# Side-chain replacements in a nanobody against a putative MerP

The target was a putative bacterial MerP, possibly one domain of it: MKILSILLIFWLGMGEGDKDIQKTEIKTSAVCDHCKERLDKALKEVEGLKYAFLDLKTFNLKVKYDAEIISLDEIRTLVSKIGYDADDVPANPASYDKLDGCCKKGAH

The starting binder was a 120-residue nanobody (VHH): QVQLQESGGGLVQPGGSLRLSCAASGSTFRVFLMGWYRQDPGKGRELVALITDDGYPQYAGSVKGRFTISRDNAKNTVYLEMSSLKPEDTAVYYCNAISEGEDESFTQFWGQGTQVTVSS

Structure prediction before any mutation:
Amino acid sequence: MKILSILLIFWLGMGEGDKDIQKTEIKTSAVCDHCKERLDKALKEVEGLKYAFLDLKTFNLKVKYDAEIISLDEIRTLVSKIGYDADDVPANPASYDKLDGCCKKGAH
Amino acid sequence: QVQLQESGGGLVQPGGSLRLSCAASGSTFRVFLMGWYRQDPGKGRELVALITDDGYPQYAGSVKGRFTISRDNAKNTVYLEMSSLKPEDTAVYYCNAISEGEDESFTQFWGQGTQVTVSS
Repeated sequence: MKILSILLIFWLGMGEGDKDIQKTEIKTSAVCDHCKERLDKALKEVEGLKYAFLDLKTFNLKVKYDAEIISLDEIRTLVSKIGYDADDVPANPASYDKLDGCCKKGAH
Repeated sequence: QVQLQESGGGLVQPGGSLRLSCAASGSTFRVFLMGWYRQDPGKGRELVALITDDGYPQYAGSVKGRFTISRDNAKNTVYLEMSSLKPEDTAVYYCNAISEGEDESFTQFWGQGTQVTVSS
């Protein structure tokens, strides 16, 4: 009886995430190892976000994601909610205020 | 467990209007980001609009000026007012929500979708 496996082949309901993998870099205000740890912890279980890596030489967050599941605008908004600027999206003010001093703008 | 229920889809003529609603039910930790995606025939799923818990909206370029997103935080409900509808707006519209847990992790939730058809 192979009727059940037909539904796994169709696009409806089960075809999600089979394409549209995007790679880009997001400019951030994150500057230190503690910032990297916060981003890693917050982003590690986000659906559709395959890879997120803060480059401490450039302060860009390198991302790989399935654009059918999560958008670049949503990823920028998550980074803002964590407390960092993300391209043109400014850091969420309440989240920024909760950052340690070493993670704030202007810290050495 | 959070569940999202969409409503308000249907068949409408070009130039018409529809209002979609999406209500979150179940455990209600802070839902900070809500929005709408759509999947049209022959295309991948794309973001339509999103809105933060402090009311800041963002729109896809193809719908800006025609669609308005809003939310009622007391009801954990997001609305999409769609006007000047075009045949290319035909799609299944999916509600999406992201909550922040106590451990600062993010959890994403999806609705089952509601069909919008714009046809003469």

The site combined two helical stretches of the target, K41 to L43 and D73 to I82, with the loops at E45 to E47 and A67 to S71. It offered hydrophobic side chains such as L78 and I82 alongside charged ones such as E47, E74 and K81. The nanobody met it with all three CDRs and several framework residues.

Numbering runs sequentially along each chain and follows no antibody scheme; all replacements were in the nanobody. Every structure and outcome here is a prediction, with no affinity measurement behind it.

## Q108L

Q108, in CDR3, lay against target E47 and hydrogen-bonded to the backbone of target I69. Leucine here was predicted to destabilize the complex relative to the starting design. No reliable binding mode emerged, but a branched hydrocarbon cannot make that hydrogen bond and may have fitted poorly between the target loops.

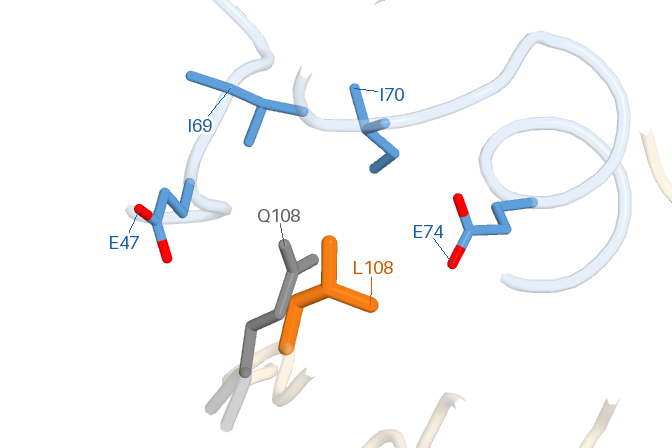
Q108L beside target E47, I69, I70 and E74, with the old side chain gray, the new one orange and target residues blue. Only one of the repeated predictions is pictured each time, with dashes for its possible hydrogen bonds; only those that persist from model to model count as bonds in the text.

## D103N/F106M

In CDR3, D103 only grazed target K41, while F106 nestled among target A42, V46, L78, K81 and I82. Together these replacements were predicted to destabilize the complex, and the nanobody's placement became uncertain. Losing the well-surrounded ring seems the likelier cause, though the two were not separated.

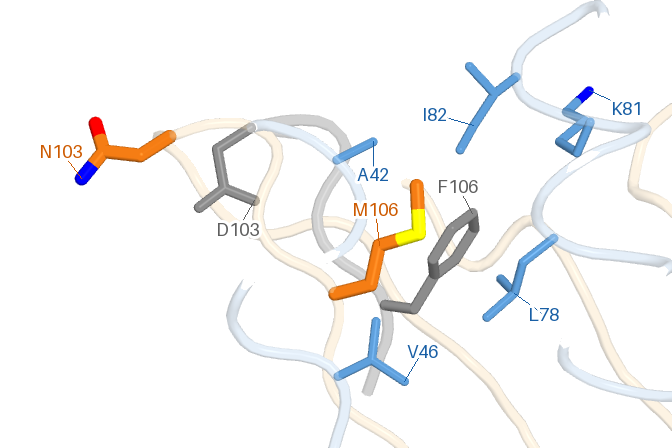
D103N/F106M with target A42, V46, L78, K81 and I82.

## F106L

This design changed only F106, putting leucine into the same largely hydrophobic pocket. The prediction was a less stable complex, without a dependable pose. Hydrophobicity alone was apparently insufficient, perhaps because leucine lacks the ring's size and flat face.

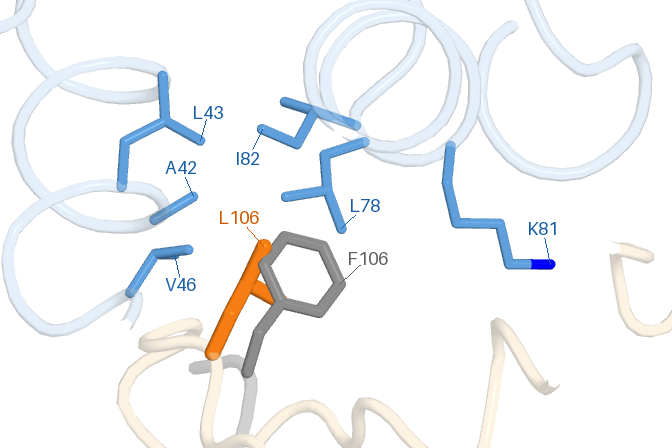
F106L among target A42, L43, V46, L78, K81 and I82.

## Q108M

Methionine took the place of Q108, the neighbor of target E47 and hydrogen-bond partner of the I69 backbone. It was predicted to stabilize the complex, and this became the best design so far. M108 gave up the hydrogen bond but kept E47 and reached target I70. Since leucine also lacked that bond, the difference probably lay in shape: methionine is unbranched and flexible, like glutamine.

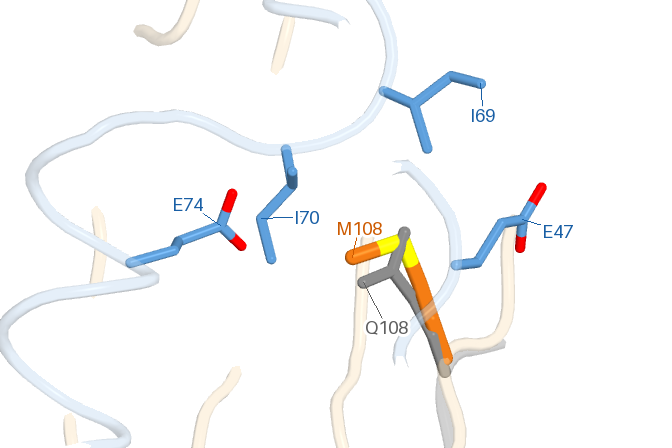
Q108M with target E47, I69, I70 and E74.

## F106Y

On the M108 background, tyrosine added a hydroxyl to the ring that sat against target A42, V46, L78, K81 and I82. A large destabilization was predicted, and no pose could be trusted. The pocket may have had neither room nor a partner for the hydroxyl.

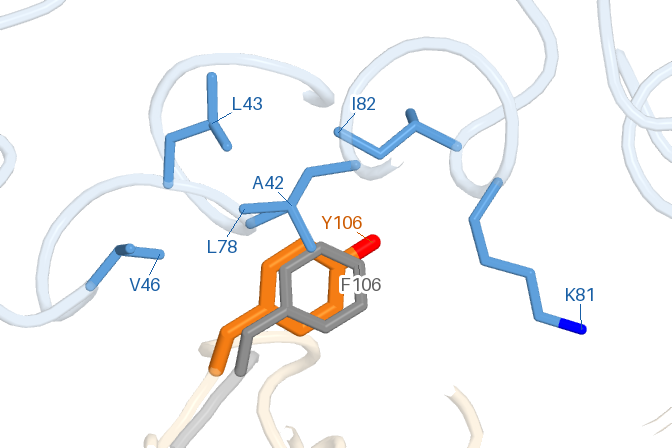
F106Y surrounded by target A42, L43, V46, L78, K81 and I82.

## Q58N/F106A

This design shortened both Q58 in CDR2, which hydrogen-bonded to target T77, and F106 in its pocket. The pair was predicted to destabilize the complex severely, leaving the binding geometry unresolved. Alanine would leave the pocket mostly empty and asparagine might fall short of T77, so either could have contributed.

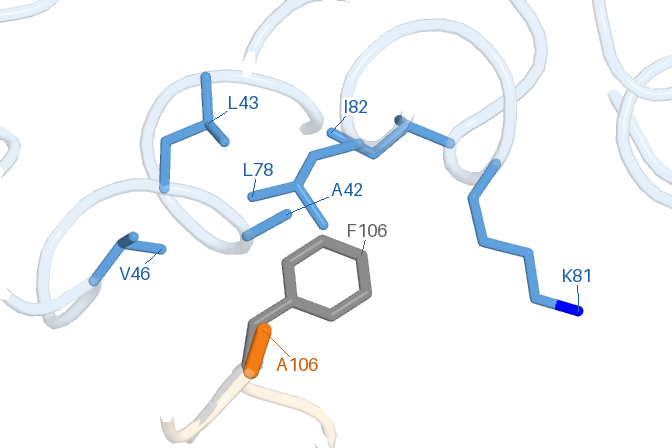
F106A, overlaid on the earlier design's pose, with target A42, L43, V46, L78, K81 and I82.

## F106N

Asparagine was next to replace the ring lying against target L78, I82 and their neighbors. The modelled complex was far less stable and had no well-defined arrangement. A small polar amide would probably fill little of the pocket while paying to shed its water.

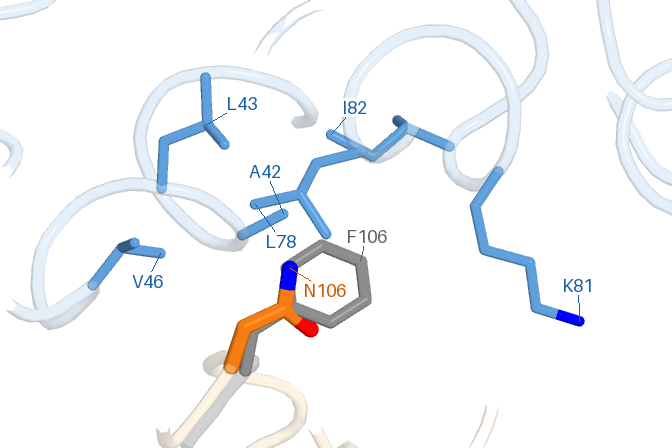
F106N, superimposed on the earlier design's pose, with target A42, L43, V46, L78, K81 and I82.

## L50I/T52I

In CDR2, L50 rested on target D73 and E74, and T52 just brushed T77. Isoleucine at both positions left predicted stability essentially unchanged, and the pair was not kept. I50 held the same partners and I52 settled against T77, but binder M108 lost touch with target E47. The small gain and loss may have cancelled.

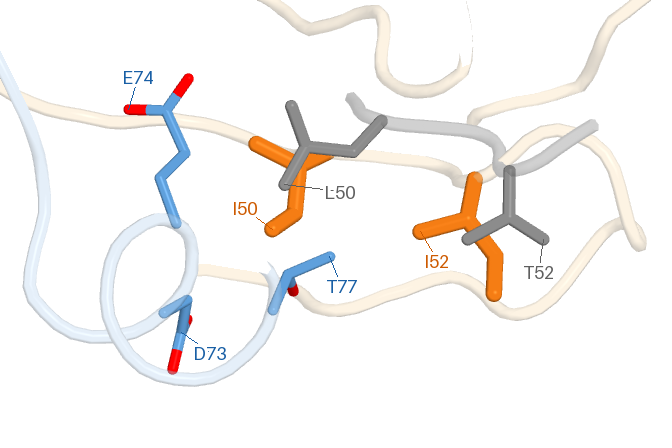
L50I/T52I facing target D73, E74 and T77.

## F32Y

F32, in CDR1, leaned on target L78 and K81. Tyrosine there was predicted to destabilize the complex. Y32 kept both contacts and added T77; elsewhere, binder S105 met target A42 and binder L50 lost D73. These shifts do not clearly explain the result, although the hydroxyl formed no hydrogen bond with the target to offset any cost of burial.

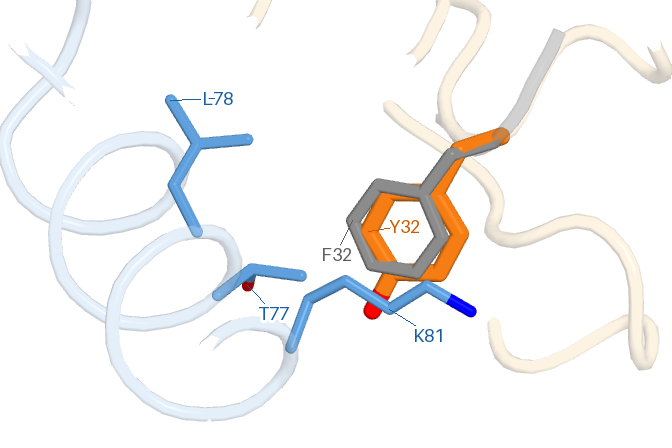
F32Y against target T77, L78 and K81.

## F106L with M108 present

Leucine again replaced F106 among target A42, V46, L78, K81 and I82, now in the design carrying M108. This time the predicted destabilization was large, and the pose was again unreliable. Methionine at 108 evidently did not make the ring dispensable.

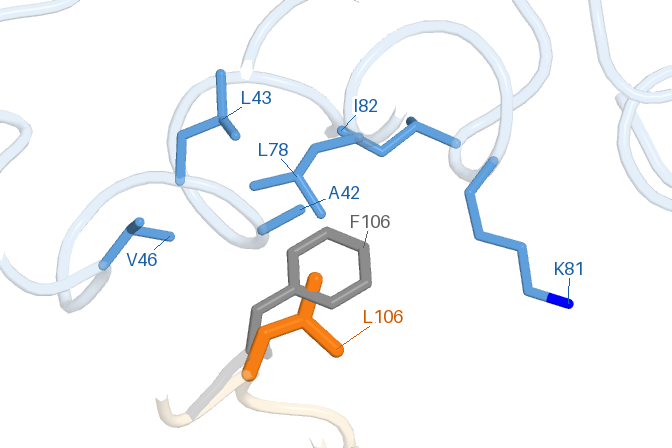
F106L, placed on the earlier design's pose, with target A42, L43, V46, L78, K81 and I82.

## L50Y

Tyrosine was substituted for L50, which contacted target D73 and E74. It was predicted to stabilize the complex greatly, making M108 with Y50 the best design so far. Y50 lay across D73, E74 and T77 and hydrogen-bonded to both T77 and the D73 backbone. Binder Q58 lost its own bond to T77, while S105 gained contact with target A42. A broad ring with a polar tip probably suited this polar helix surface better than leucine or isoleucine.

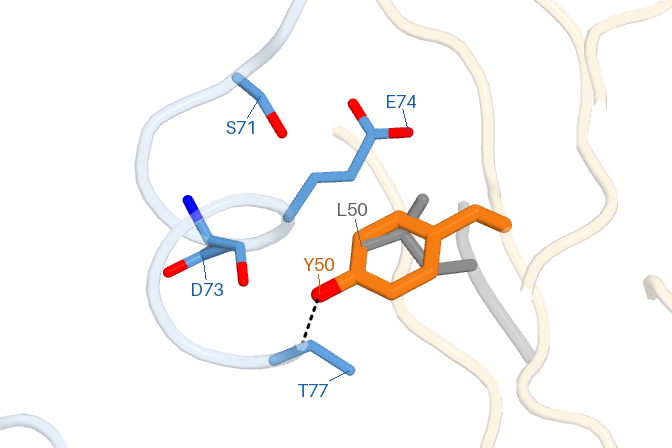
L50Y with target S71, D73, E74 and T77.

## Y50L/M108I

Here Y50, with its hydrogen bonds to target D73 and T77, reverted to leucine, and M108, by now touching E47, I69 and I70, became isoleucine. Predicted stability fell sharply, and no credible pose remained. Undoing the tyrosine's gain could account for much of that. Branching at 108 may have added to it, as with leucine, but was not tested separately.

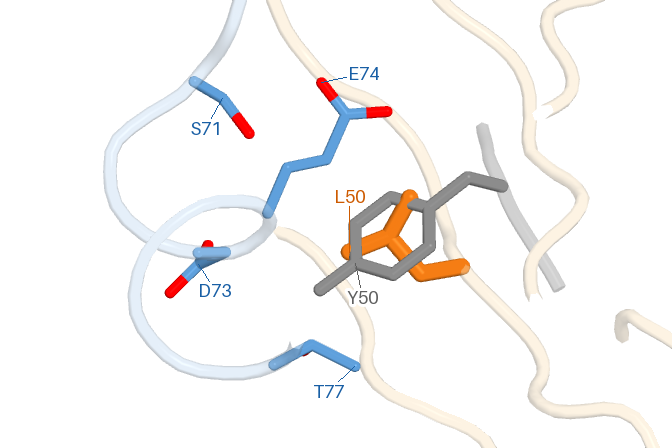
Y50L near target S71, D73, E74 and T77.

## F106H

In the best design so far, F106 touched target A42, L78, K81 and I82 and made a main-chain hydrogen bond with A42. Histidine was predicted to destabilize the complex heavily, with the nanobody's position left in doubt. Its ring is aromatic but smaller and more polar, which presumably suited the pocket poorly.

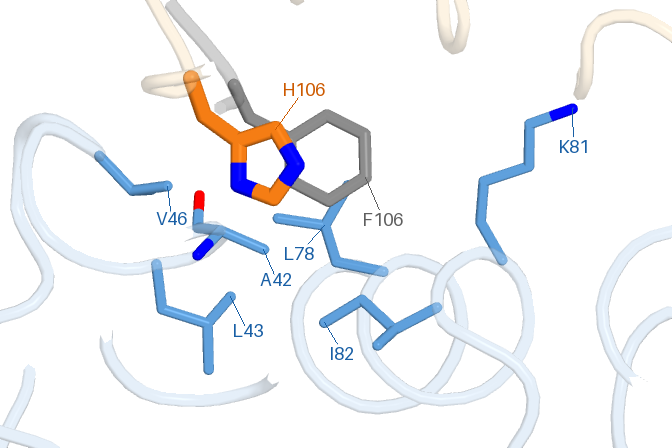
F106H, laid onto the earlier design's pose, with target A42, L43, V46, L78, K81 and I82.

## I98V

I98, in CDR3, pressed on target L78, and valine shortened it by one carbon. The complex was predicted to be less stable. V98 scarcely reached L78. Nearby, binder L33 traded target T77 for L78, F106 picked up L43, and M108 lost I69. That rearrangement apparently did not make up for the looser fit at 98.

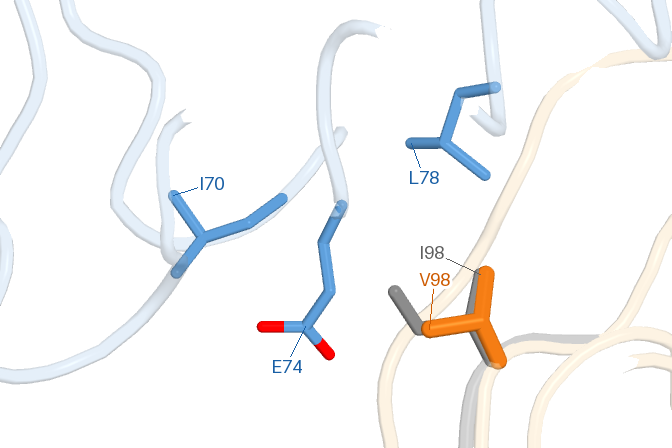
I98V with target I70, E74 and L78.

## Y50H/F106M

This design replaced both Y50, lying along target D73, E74 and T77, and F106 in its pocket. The combination was predicted to be strongly destabilizing and gave no convincing binding mode. Two well-engaged rings had changed at once, so the loss cannot be apportioned.

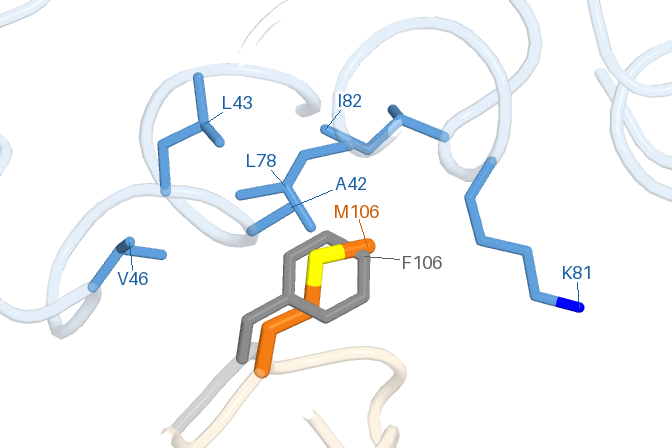
F106M with target A42, L43, V46, L78, K81 and I82.

## E104G/M108K

E104, in CDR3, had formed a salt bridge with target R38 at the start but now only skimmed A42. M108 sat against target E47, I69 and I70. Replacing both was predicted to stabilize the complex, and they joined Y50 in the best design so far.

G104 remained peripheral. K108 kept methionine's contacts, restored the hydrogen bond to the I69 backbone and formed a salt bridge with target E74. An unbranched chain with a positive tip plausibly suited this acidic neighborhood. Glycine may also have helped, by removing a negative charge or freeing the loop, so neither earns sole credit.

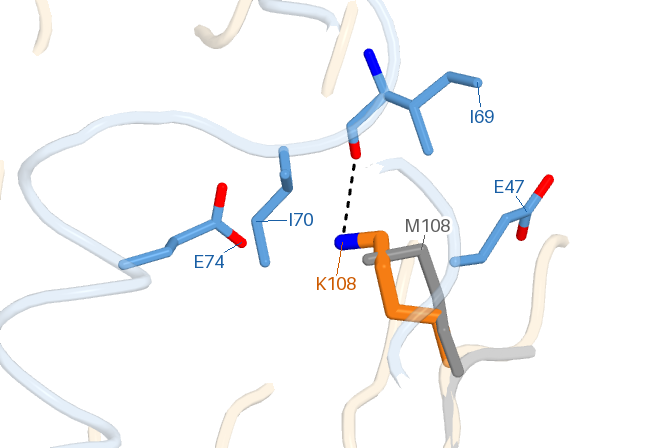
M108K with target E47, I69, I70 and E74.

## Y50H/E100L

Y50 now hydrogen-bonded to target T77 and the backbones of D73 and E74, while E100 in CDR3 had only a marginal contact with target K81. The two replacements were predicted to destabilize the complex. H50 still touched D73 and E74 but lost T77 and those hydrogen bonds, and L100 stayed marginal. Histidine's shorter reach is the likelier explanation, though removing an acid near K81 could also have mattered.

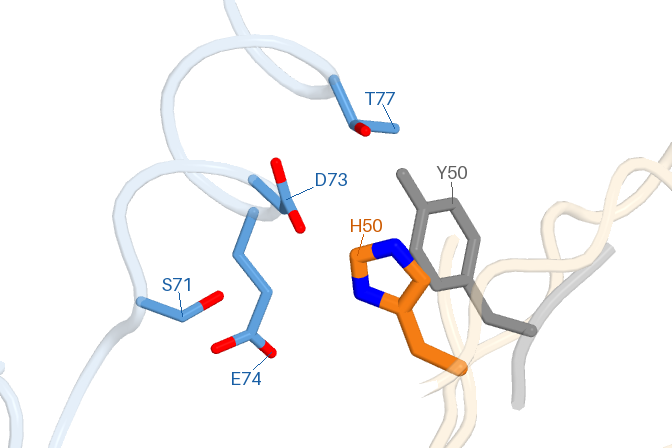
Y50H beside target S71, D73, E74 and T77.

## D103L

D103 used its backbone to hydrogen-bond with target K41. Leucine made no appreciable difference to predicted stability and was not carried forward. L103 hardly met K41, but binder S105 formed a hydrogen bond to the K41 backbone while losing A42. This edge of the interface seemed able to exchange one contact for another.

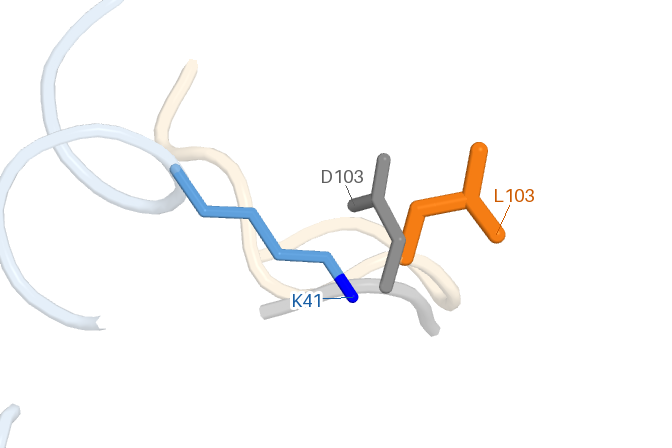
D103L next to target K41.

## The best design and what the target favored

The best design overall carried L50Y, E104G and Q108K, and was predicted to form a far more stable complex than the start, with a well-defined interface: QVQLQESGGGLVQPGGSLRLSCAASGSTFRVFLMGWYRQDPGKGRELVAYITDDGYPQYAGSVKGRFTISRDNAKNTVYLEMSSLKPEDTAVYYCNAISEGEDGSFTKFWGQGTQVTVSS

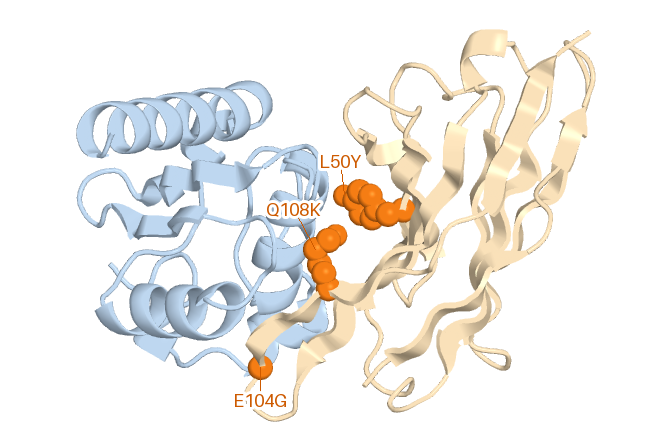
The whole final complex, with the target pale blue, the binder pale orange and side chains that differ from the start as orange spheres.

The predictions favored a hydrophobic center built on binder F106, set among target A42, L78, K81 and I82. Every design that replaced it fared worse, whether the substitute was aliphatic, polar or another aromatic. Around target L78, they also preferred isoleucine to valine at binder position 98 and phenylalanine to tyrosine at 32.

The polar rim favored side chains that could both pack and hydrogen-bond. Tyrosine at binder position 50, spanning target D73, E74 and T77, gave the largest predicted gain. Position 108 did best with a long, unbranched residue, either methionine or, together with G104, lysine reaching target E74. Framework residues Y37, R45, L47 and W110, along with L33 in CDR1, completed the interface but were never varied, and positions 52 and 103 appeared tolerant.

On these predictions, a binder should avoid altering F106, shortening I98 or Y50, adding a hydroxyl at 32, or putting a branched side chain at 108.